The target is an acyl carrier protein from Streptomycetaceae.

Target sequence: MHVPPKEKLIEELREFYASELEYPVDVVTADSEFEAELGVDSLHQITLLGWALERYGFSDVIDGLRAPEYATVTAVADLVLSLAEDR

Starting antibody Fv, with its heavy (HC) and light (LC) chains each numbered sequentially: VH: QVQLVQSGAEVKKPGSSVKVSCKASGYTVSSYRMHWVRQAPGQGLEWIGWIFLRFGEIEYNEKFKGKATITADESTNTAYMELSSLRSEDTAVYYCARMSIKSDNSYWGQGTLVTVSS VL: DIQMTQSPSTLSASVGDRVTITCRSSQSNSILTLNAINEWYQQKPGKAPKLLIYKASSLGSGVPARFSGSGSGTEFTLTISSLQPDDFATYYCFQRYYRPATFGQGTKVEVK

A model of the two together, with the target as the first chain:
Amino acid sequence: MHVPPKEKLIEELREFYASELEYPVDVVTADSEFEAELGVDSLHQITLLGWALERYGFSDVIDGLRAPEYATVTAVADLVLSLAEDR
Amino acid sequence: QVQLVQSGAEVKKPGSSVKVSCKASGYTVSSYRMHWVRQAPGQGLEWIGWIFLRFGEIEYNEKFKGKATITADESTNTAYMELSSLRSEDTAVYYCARMSIKSDNSYWGQGTLVTVSS
Amino acid sequence: DIQMTQSPSTLSASVGDRVTITCRSSQSNSILTLNAINEWYQQKPGKAPKLLIYKASSLGSGVPARFSGSGSGTEFTLTISSLQPDDFATYYCFQRYYRPATFGQGTKVEVK
């Protein structure tokens, strides 16, 4: 899966999370906190993180990640870019 | 009050098609996924797919790709599922449902019996 | 596709009995066990399914407290602590984490 530049990646991830959470896209900003602001508990956060990583071809990396470390769209985008950089 | 009201029962011949409607009230159909589920006589529930009109997204169970076509019309607040090339094995009750990930509730249509016989 | 296998397929019980139904996922990957979203539905003849349990253990709206869900990973349990006449029905587990979403084959709870 191709990983776009960060600005476009954030836009794609905002749409992904808005779709999965059934929010309007403008409710899900790059820095919206999944739990505190969007009401997404830790089980849903790790589920959505797993799906987000699968969209960009990183299906085997979720084991050892902890959802609280990736609590915003920006944090998820940075993870995806880091994984893309590592090969 | 969220309600889903489906079109009435249909009797169809093999090889024909049928389009089942699901009219939503109490919410905007484009704002949530609309799922379709079938139940053949005496059988369990089987997931067909969903449409999320707000994002232009549709997902099908692979078993039903080419058999079912899911659409929705925002202007009438109605979702549709069309079944093509009907066979006797397609005889079932078909449900539409809003099964929101954010909700402690699900909303189901009353079901539409589609009977395929010669 | 992920198989959701319910046990038992049919259960005969009396009013007041404790009823336990299990649902087992065919997938056993550790991340999938953490992320499995399991729901339980009740269906009576001629009626649409009704949500009982979501997120494995949370009660659906208006669901009596005698219903409970538990489990994680690949095995989930629906329990009715004291069966009532209204509880004779067919019960389905459902998952929608793995694609495609799948129902269990159903468990019919019938009068003994």

All structures and binding effects here were predicted by computation, and none is an experimental result.

## Round 1: HC 52, LC 100

The swaps were HC F52→Y and LC P100→R. The phenylalanine had packed against target S19 and E22, while the proline had no stable contact. The modelled interface improved, and the variant became the current lead.

HC Y52 kept both contacts, and LC R100 stayed clear of the target. LC Y98 gained packing against target W51, E54 and R55, although a few contacts elsewhere disappeared. That new packing may explain the gain, but neither swap can be credited alone.

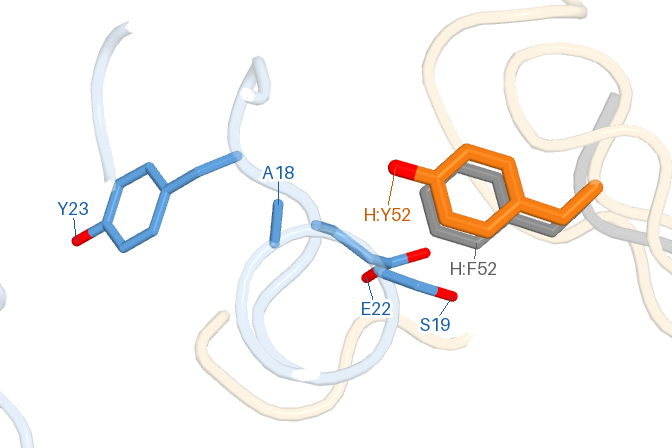
HC F52→Y near target S19 and E22, with the old side chain gray, the new one orange and target residues blue. Dashes in these pictures mark polar contacts in a single prediction; some don't hold up in repeat predictions, and the text doesn't count them.

## Round 2: HC 31, LC 31, 35, 36

This round combined HC S31→D with LC I31→L, N35→S and A36→S. In the current lead, only LC N35 had a steady contact, a backbone hydrogen bond to target T47. The modelled interface improved, so all four were carried forward.

LC L31 reached target E54, and LC S36 packed on target L43 and made a backbone hydrogen bond to T47. LC S35 only grazed T47, as HC D31 did target E22. The LC loop probably fitted the helix better, though individual contributions were not separated.

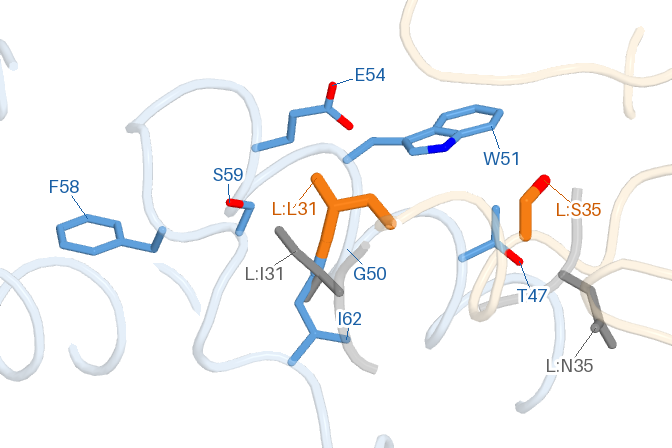
LC I31→L and N35→S near target T47, W51 and E54.

## Round 3: HC 33, 57, 102, LC 34

The swaps were HC R33→N, E57→L and K102→D, plus LC L34→W. HC R33 had formed a salt bridge with target E20 and hydrogen bonds to S19 and E22. HC E57 had bonded to target S19, HC K102 had packed on target L21 and Y23, and LC L34 had touched target T47 and I62.

The modelled interface deteriorated sharply, leaving no reliable pose. Trading two positive charges for a neutral and a negative one beside an acidic patch is a plausible cause, as is the bulk of tryptophan.

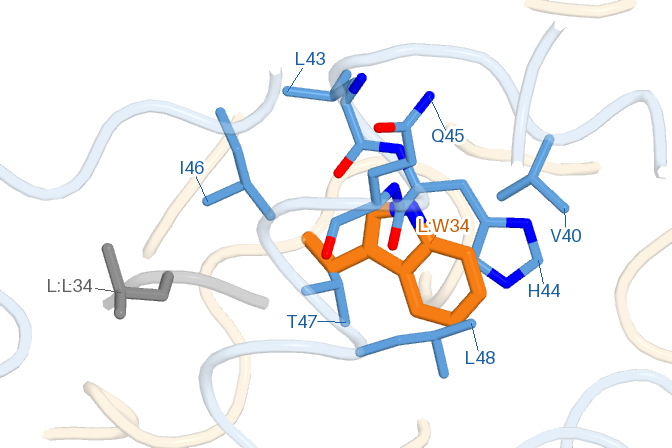
LC L34→W near target H44 and T47, with the variant laid onto the earlier design's pose.

## Round 4: LC 34, 98

LC L34→E was paired with LC Y98→R. The leucine had packed on target I62 and bonded to T47 through the backbone, and the tyrosine had rested against target W51, E54 and R55.

A large deterioration followed, and the complex could not be modelled with confidence. Both swaps put charge where an uncharged side chain had packed, and the arginine may also have been repelled by target R55.

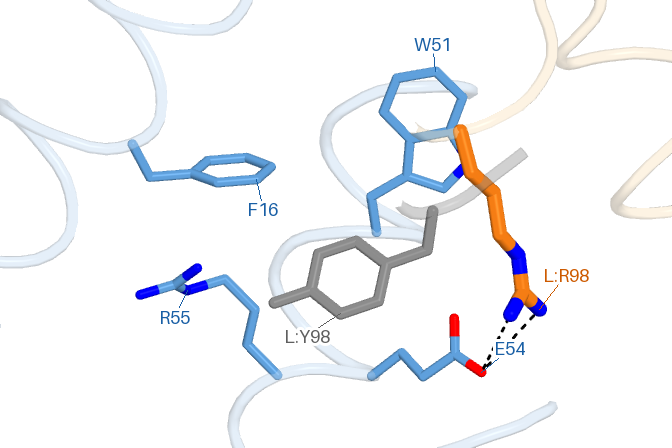
LC Y98→R near target W51, E54 and R55.

## Round 5: HC 32, LC 31, 36, 99

HC Y32→G came with LC L31→D, S36→M and R99→P. HC Y32 had touched target E22, LC L31 target E54, and LC S36 target L43 and T47. LC R99 had sat near the like charge of target R55.

The modelled interface deteriorated severely, with no dependable pose. Any relief from removing that repulsion was presumably outweighed: glycine offers no side chain, aspartate could repel target E54, and methionine or proline could distort the loops.

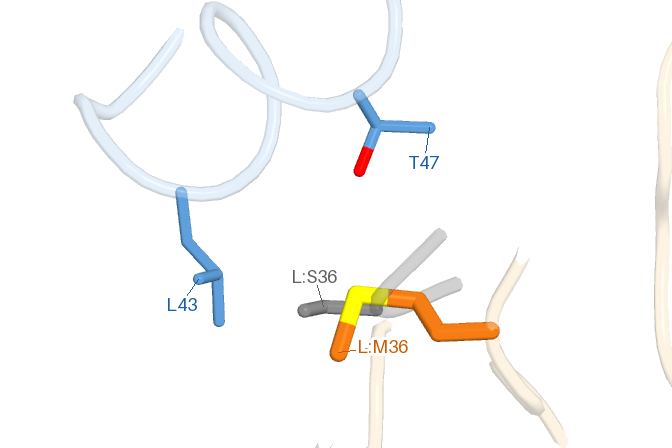
LC S36→M near target L43 and T47, with the variant laid onto the earlier design's pose.

## Round 6: HC 32, 57

Here the swaps were HC Y32→L and E57→M, replacing a ring packed on target E22 and a hydrogen bond to target S19. The result was a large deterioration of the modelled interface.

HC L32 still packed on E22, but HC M57 only brushed S19, and HC R33 lost hydrogen bonds to both target residues. Two hydrophobic side chains apparently could not support this polar network.

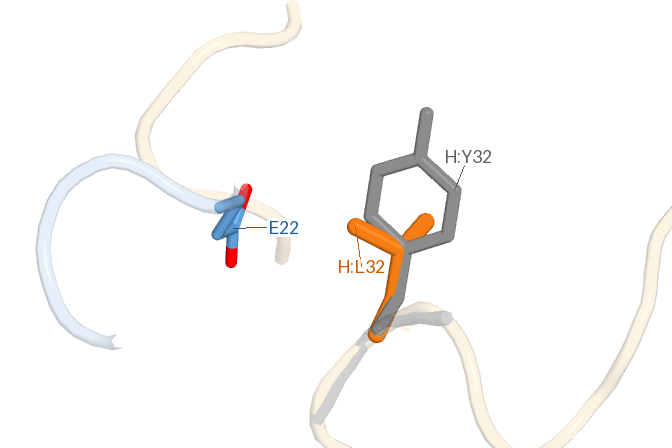
HC Y32→L beside target E22.

## Round 7: LC 31, 98

LC L31→S and Y98→T shortened the side chains that had packed on target E54 and, in the tyrosine's case, also W51 and R55. The modelled interface deteriorated.

LC S31 had no steady contact, and LC T98 reached only W51. A new backbone hydrogen bond from LC S35 to W51 seemingly did not make up for the lost packing.

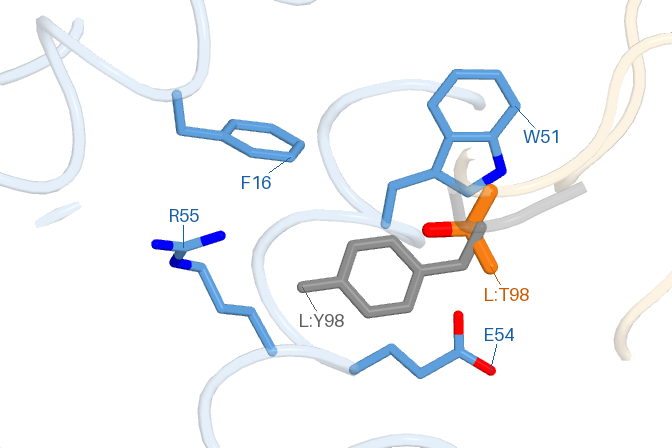
LC Y98→T near target W51, E54 and R55.

## Round 8: HC 52, LC 36, 37, 98

HC Y52→H was combined with LC S36→N, I37→T and Y98→H. HC Y52 had packed on target S19 and E22. On the light chain, S36 had met target L43 and T47, I37 target H44 and T47, and Y98 the patch around target W51.

The modelled interface deteriorated greatly, and no trustworthy pose emerged. Three packing side chains became smaller and more polar at once, which may have weakened both chains' fit.

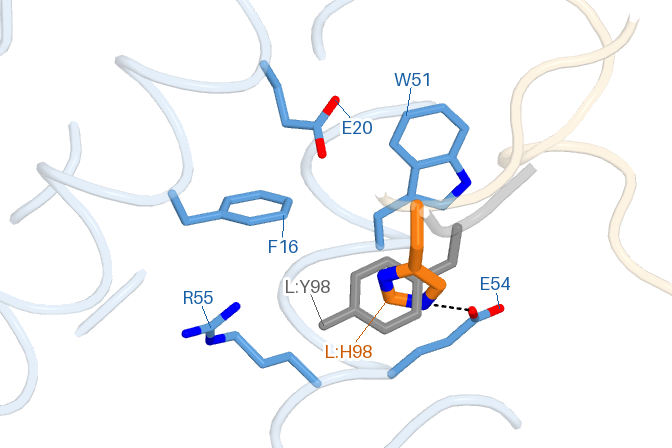
LC Y98→H near target W51, E54 and R55.

## Round 9: HC 32, LC 31, 96, 98

The swaps were HC Y32→Q and LC L31→I, R96→V and Y98→W. HC Y32 had packed on target E22 and LC L31 on target E54. LC R96 had grazed target W51, which LC Y98 covered along with E54 and R55.

The deterioration was large, with no confident placement of the binder. Tryptophan may have been too bulky, but the four effects could not be separated.

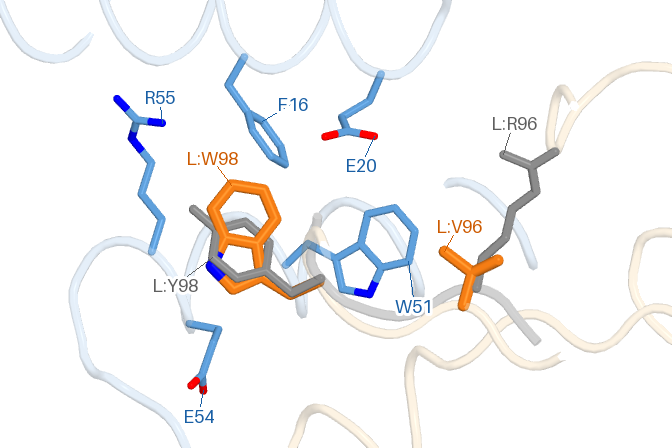
LC Y98→W and R96→V near target W51, E54 and R55.

## Round 10: HC 52

HC Y52→R alone replaced the ring lying against target S19 and E22. The modelled interface deteriorated sharply.

The arginine still packed on E22 and hydrogen-bonded to the backbone of target A18, S19 and Y23. However, packing on S19 disappeared, as did HC R33's bond to that residue's backbone. A flat ring probably suits this spot better than a flexible, charged side chain, even one that adds hydrogen bonds.

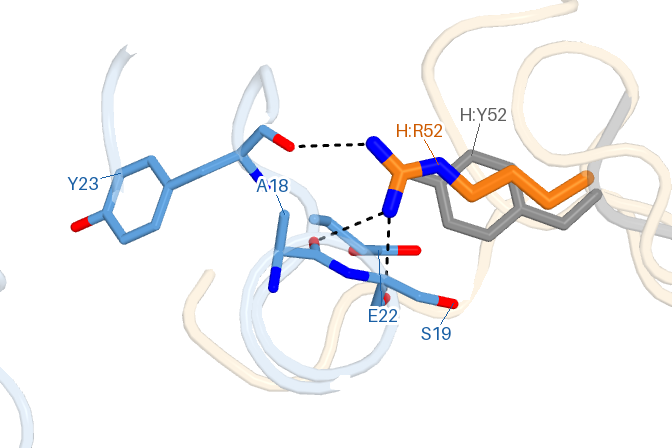
HC Y52→R near target A18, S19, E22 and Y23.

## Round 11: HC 105

HC N105→E changed a residue in the third HC loop that had no stable target contact. The modelled interface deteriorated heavily, and no reliable pose remained.

Direct contacts do not explain this. The swap may have disturbed the loop carrying HC S100, I101 and K102, or added unwelcome negative charge opposite an acidic target.

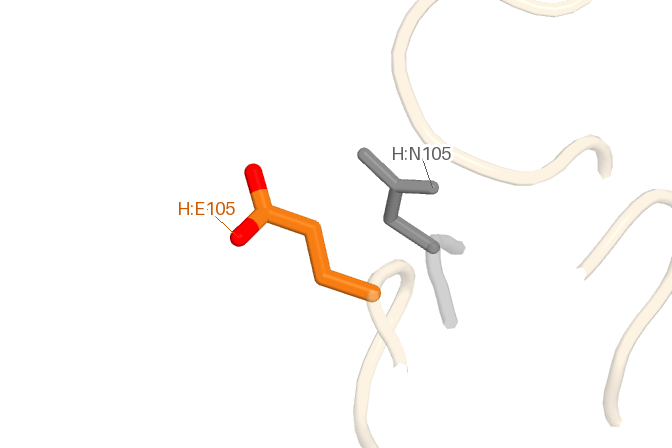
HC N105→E, with no target residue close enough to be drawn.

## Round 12: HC 33, 52, LC 34, 98

HC R33→F and Y52→R were joined by LC L34→W and Y98→F. The two HC residues had shared target S19 and E22, with HC R33 also salt-bridging E20. LC L34 had touched target T47 and I62, and LC Y98 the W51 patch.

The modelled interface deteriorated greatly and gave no credible pose. HC Y52→R had already been costly alone, and phenylalanine cannot form HC R33's salt bridge, so little can be concluded about the LC swaps.

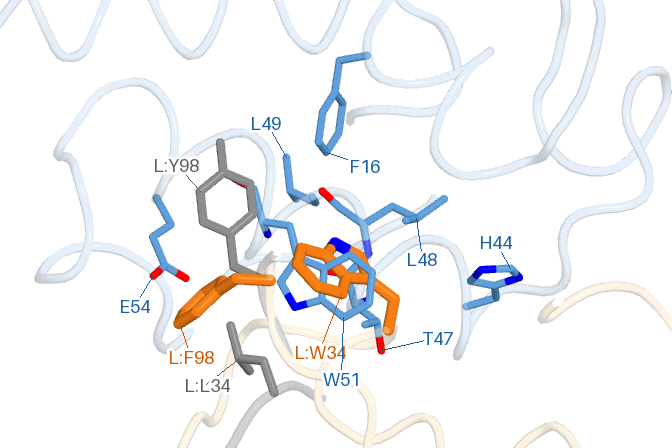
LC Y98→F and L34→W near target T47, W51 and E54, with the variant laid onto the earlier design's pose.

## Round 13: HC 57

The single swap HC E57→T altered a hydrogen-bond partner of target S19. The modelled interface deteriorated.

Threonine made no steady contact and was probably too short to reach the serine. Together with the methionine in round 6, this suggested that the position needs both length and a polar tip.

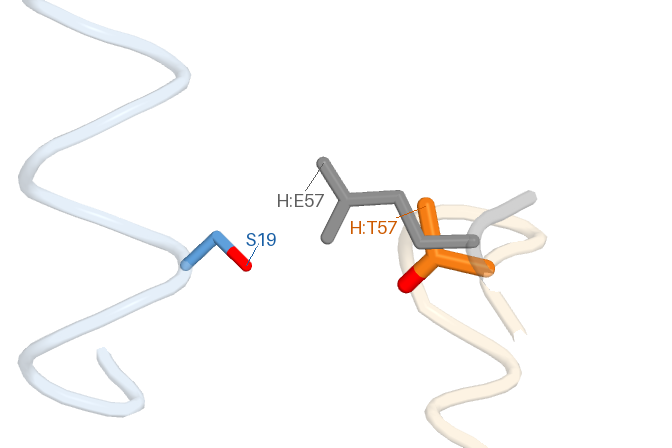
HC E57→T near target S19.

## Round 14: HC 31, 52, LC 35, 36

This round made HC D31→G and Y52→P, with LC S35→N and S36→G. HC D31 and LC S35 had lightly touched target E22 and T47, respectively. HC Y52 had packed on target S19 and E22, and LC S36 had met target L43 and T47.

The modelled interface suffered a large deterioration, with no dependable pose. Proline removed the aromatic ring and, along with two glycines, may have changed the loop shapes.

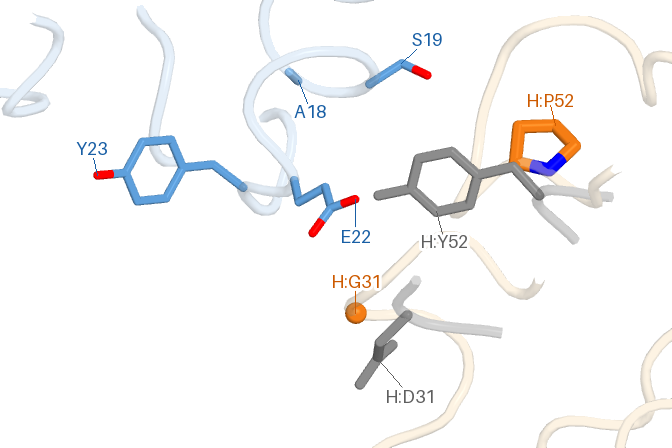
HC Y52→P and D31→G near target S19 and E22.

## Round 15: HC 55, LC 98

HC F55→Y was paired with LC Y98→N. The phenylalanine had packed on target E15, A18, S19 and V25, and the tyrosine on target W51, E54 and R55. Together the swaps made the modelled interface deteriorate.

HC Y55 kept A18 and S19 and bonded to the backbone of target Y23 and V25, but no longer packed on E15 or V25. LC N98 kept its packing only on W51 and, like LC Y97, bonded to target E54. The added hydrogen bonds apparently did not repay the lost packing.

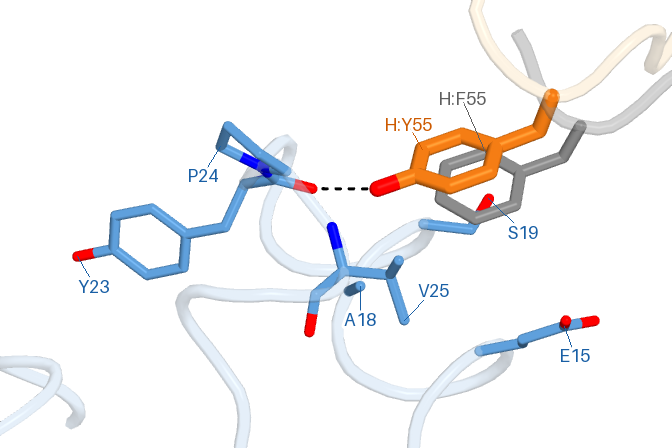
HC F55→Y near target A18, S19, Y23 and V25.

## Round 16: HC 32, LC 56

The swaps were HC Y32→H and LC A56→T. The tyrosine had packed on target E22, and the alanine had no stable contact. The modelled interface improved, and this variant replaced the round 2 design as the current lead.

HC H32 kept the packing and added a hydrogen bond to E22, while LC T56 grazed target L43. HC R33 gained packing on E22 but lost its bond to the backbone of target S19. A ring that also donates a hydrogen bond plausibly suits glutamate, though histidine was not tested alone.

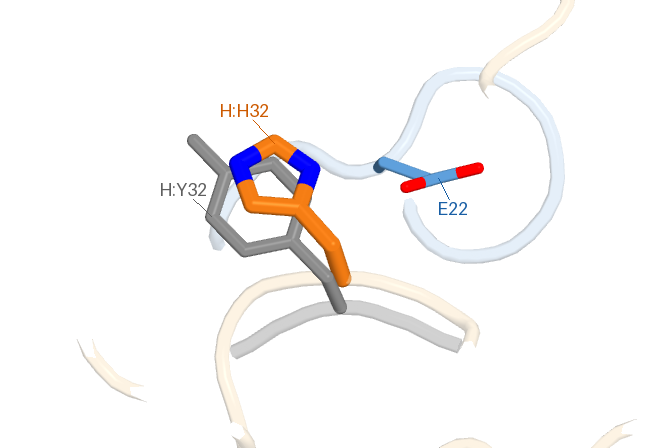
HC Y32→H beside target E22.

## Round 17: HC 100

HC S100→T added a methyl group to a side chain that hydrogen-bonded to target E22. The modelled interface improved, and the swap was kept.

Threonine preserved the bond and also packed on E22. HC R33 regained its bond to the backbone of target S19, and HC K102 gained packing on target H44 and a bond to the backbone of G39. The branched side chain may have steadied the loop.

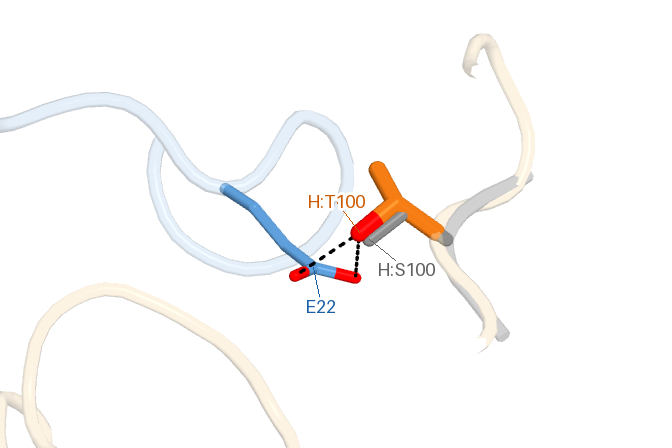
HC S100→T beside target E22.

## The resulting design

The round 17 design was the best overall, with a confidently modelled interface much improved over the start. It carried HC S31→D, Y32→H, F52→Y and S100→T, and LC I31→L, N35→S, A36→S, A56→T and P100→R.

Final sequence: VH: QVQLVQSGAEVKKPGSSVKVSCKASGYTVSDHRMHWVRQAPGQGLEWIGWIYLRFGEIEYNEKFKGKATITADESTNTAYMELSSLRSEDTAVYYCARMTIKSDNSYWGQGTLVTVSS VL: DIQMTQSPSTLSASVGDRVTITCRSSQSNSLLTLSSINEWYQQKPGKAPKLLIYKTSSLGSGVPARFSGSGSGTEFTLTISSLQPDDFATYYCFQRYYRRATFGQGTKVEVK

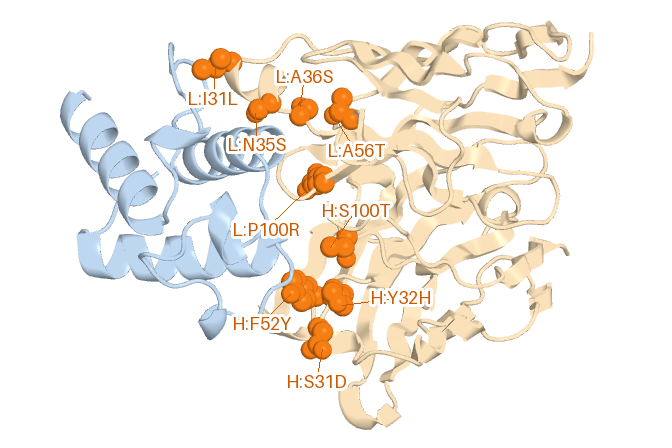
The whole final complex, with the target pale blue, the binder pale orange and side chains that differ from the start as orange spheres.

## What the predictions favor

Around target S19, E20 and E22, the predictions favor polar partners supported by rings. HC R33 supplied the salt bridge and several hydrogen bonds, HC E57 reached S19, and HC H32 and T100 each both bonded to and packed on E22. Aromatic HC Y52 and F55 covered the neighboring surface, and HC K102 lay against target L21, Y23 and H44.

Along the target helix from L43 to R55, they favor shape fit: hydrophobic HC I101 and LC I37 at H44, small LC residues near T47, and LC Y98 across W51, E54 and R55. Every variant replacing that tyrosine fared worse, though always with other swaps present. LC K55 added a salt bridge to target D41, and LC L31 ended up against target I62.

The predictions argue against trading packing for extra hydrogen bonds, putting arginine at HC 52, shortening HC 57 or placing glutamate at HC 105. Less certainly, they also disfavor removing the positive charges at HC 33 and 102, or adding charge or bulk at LC 34.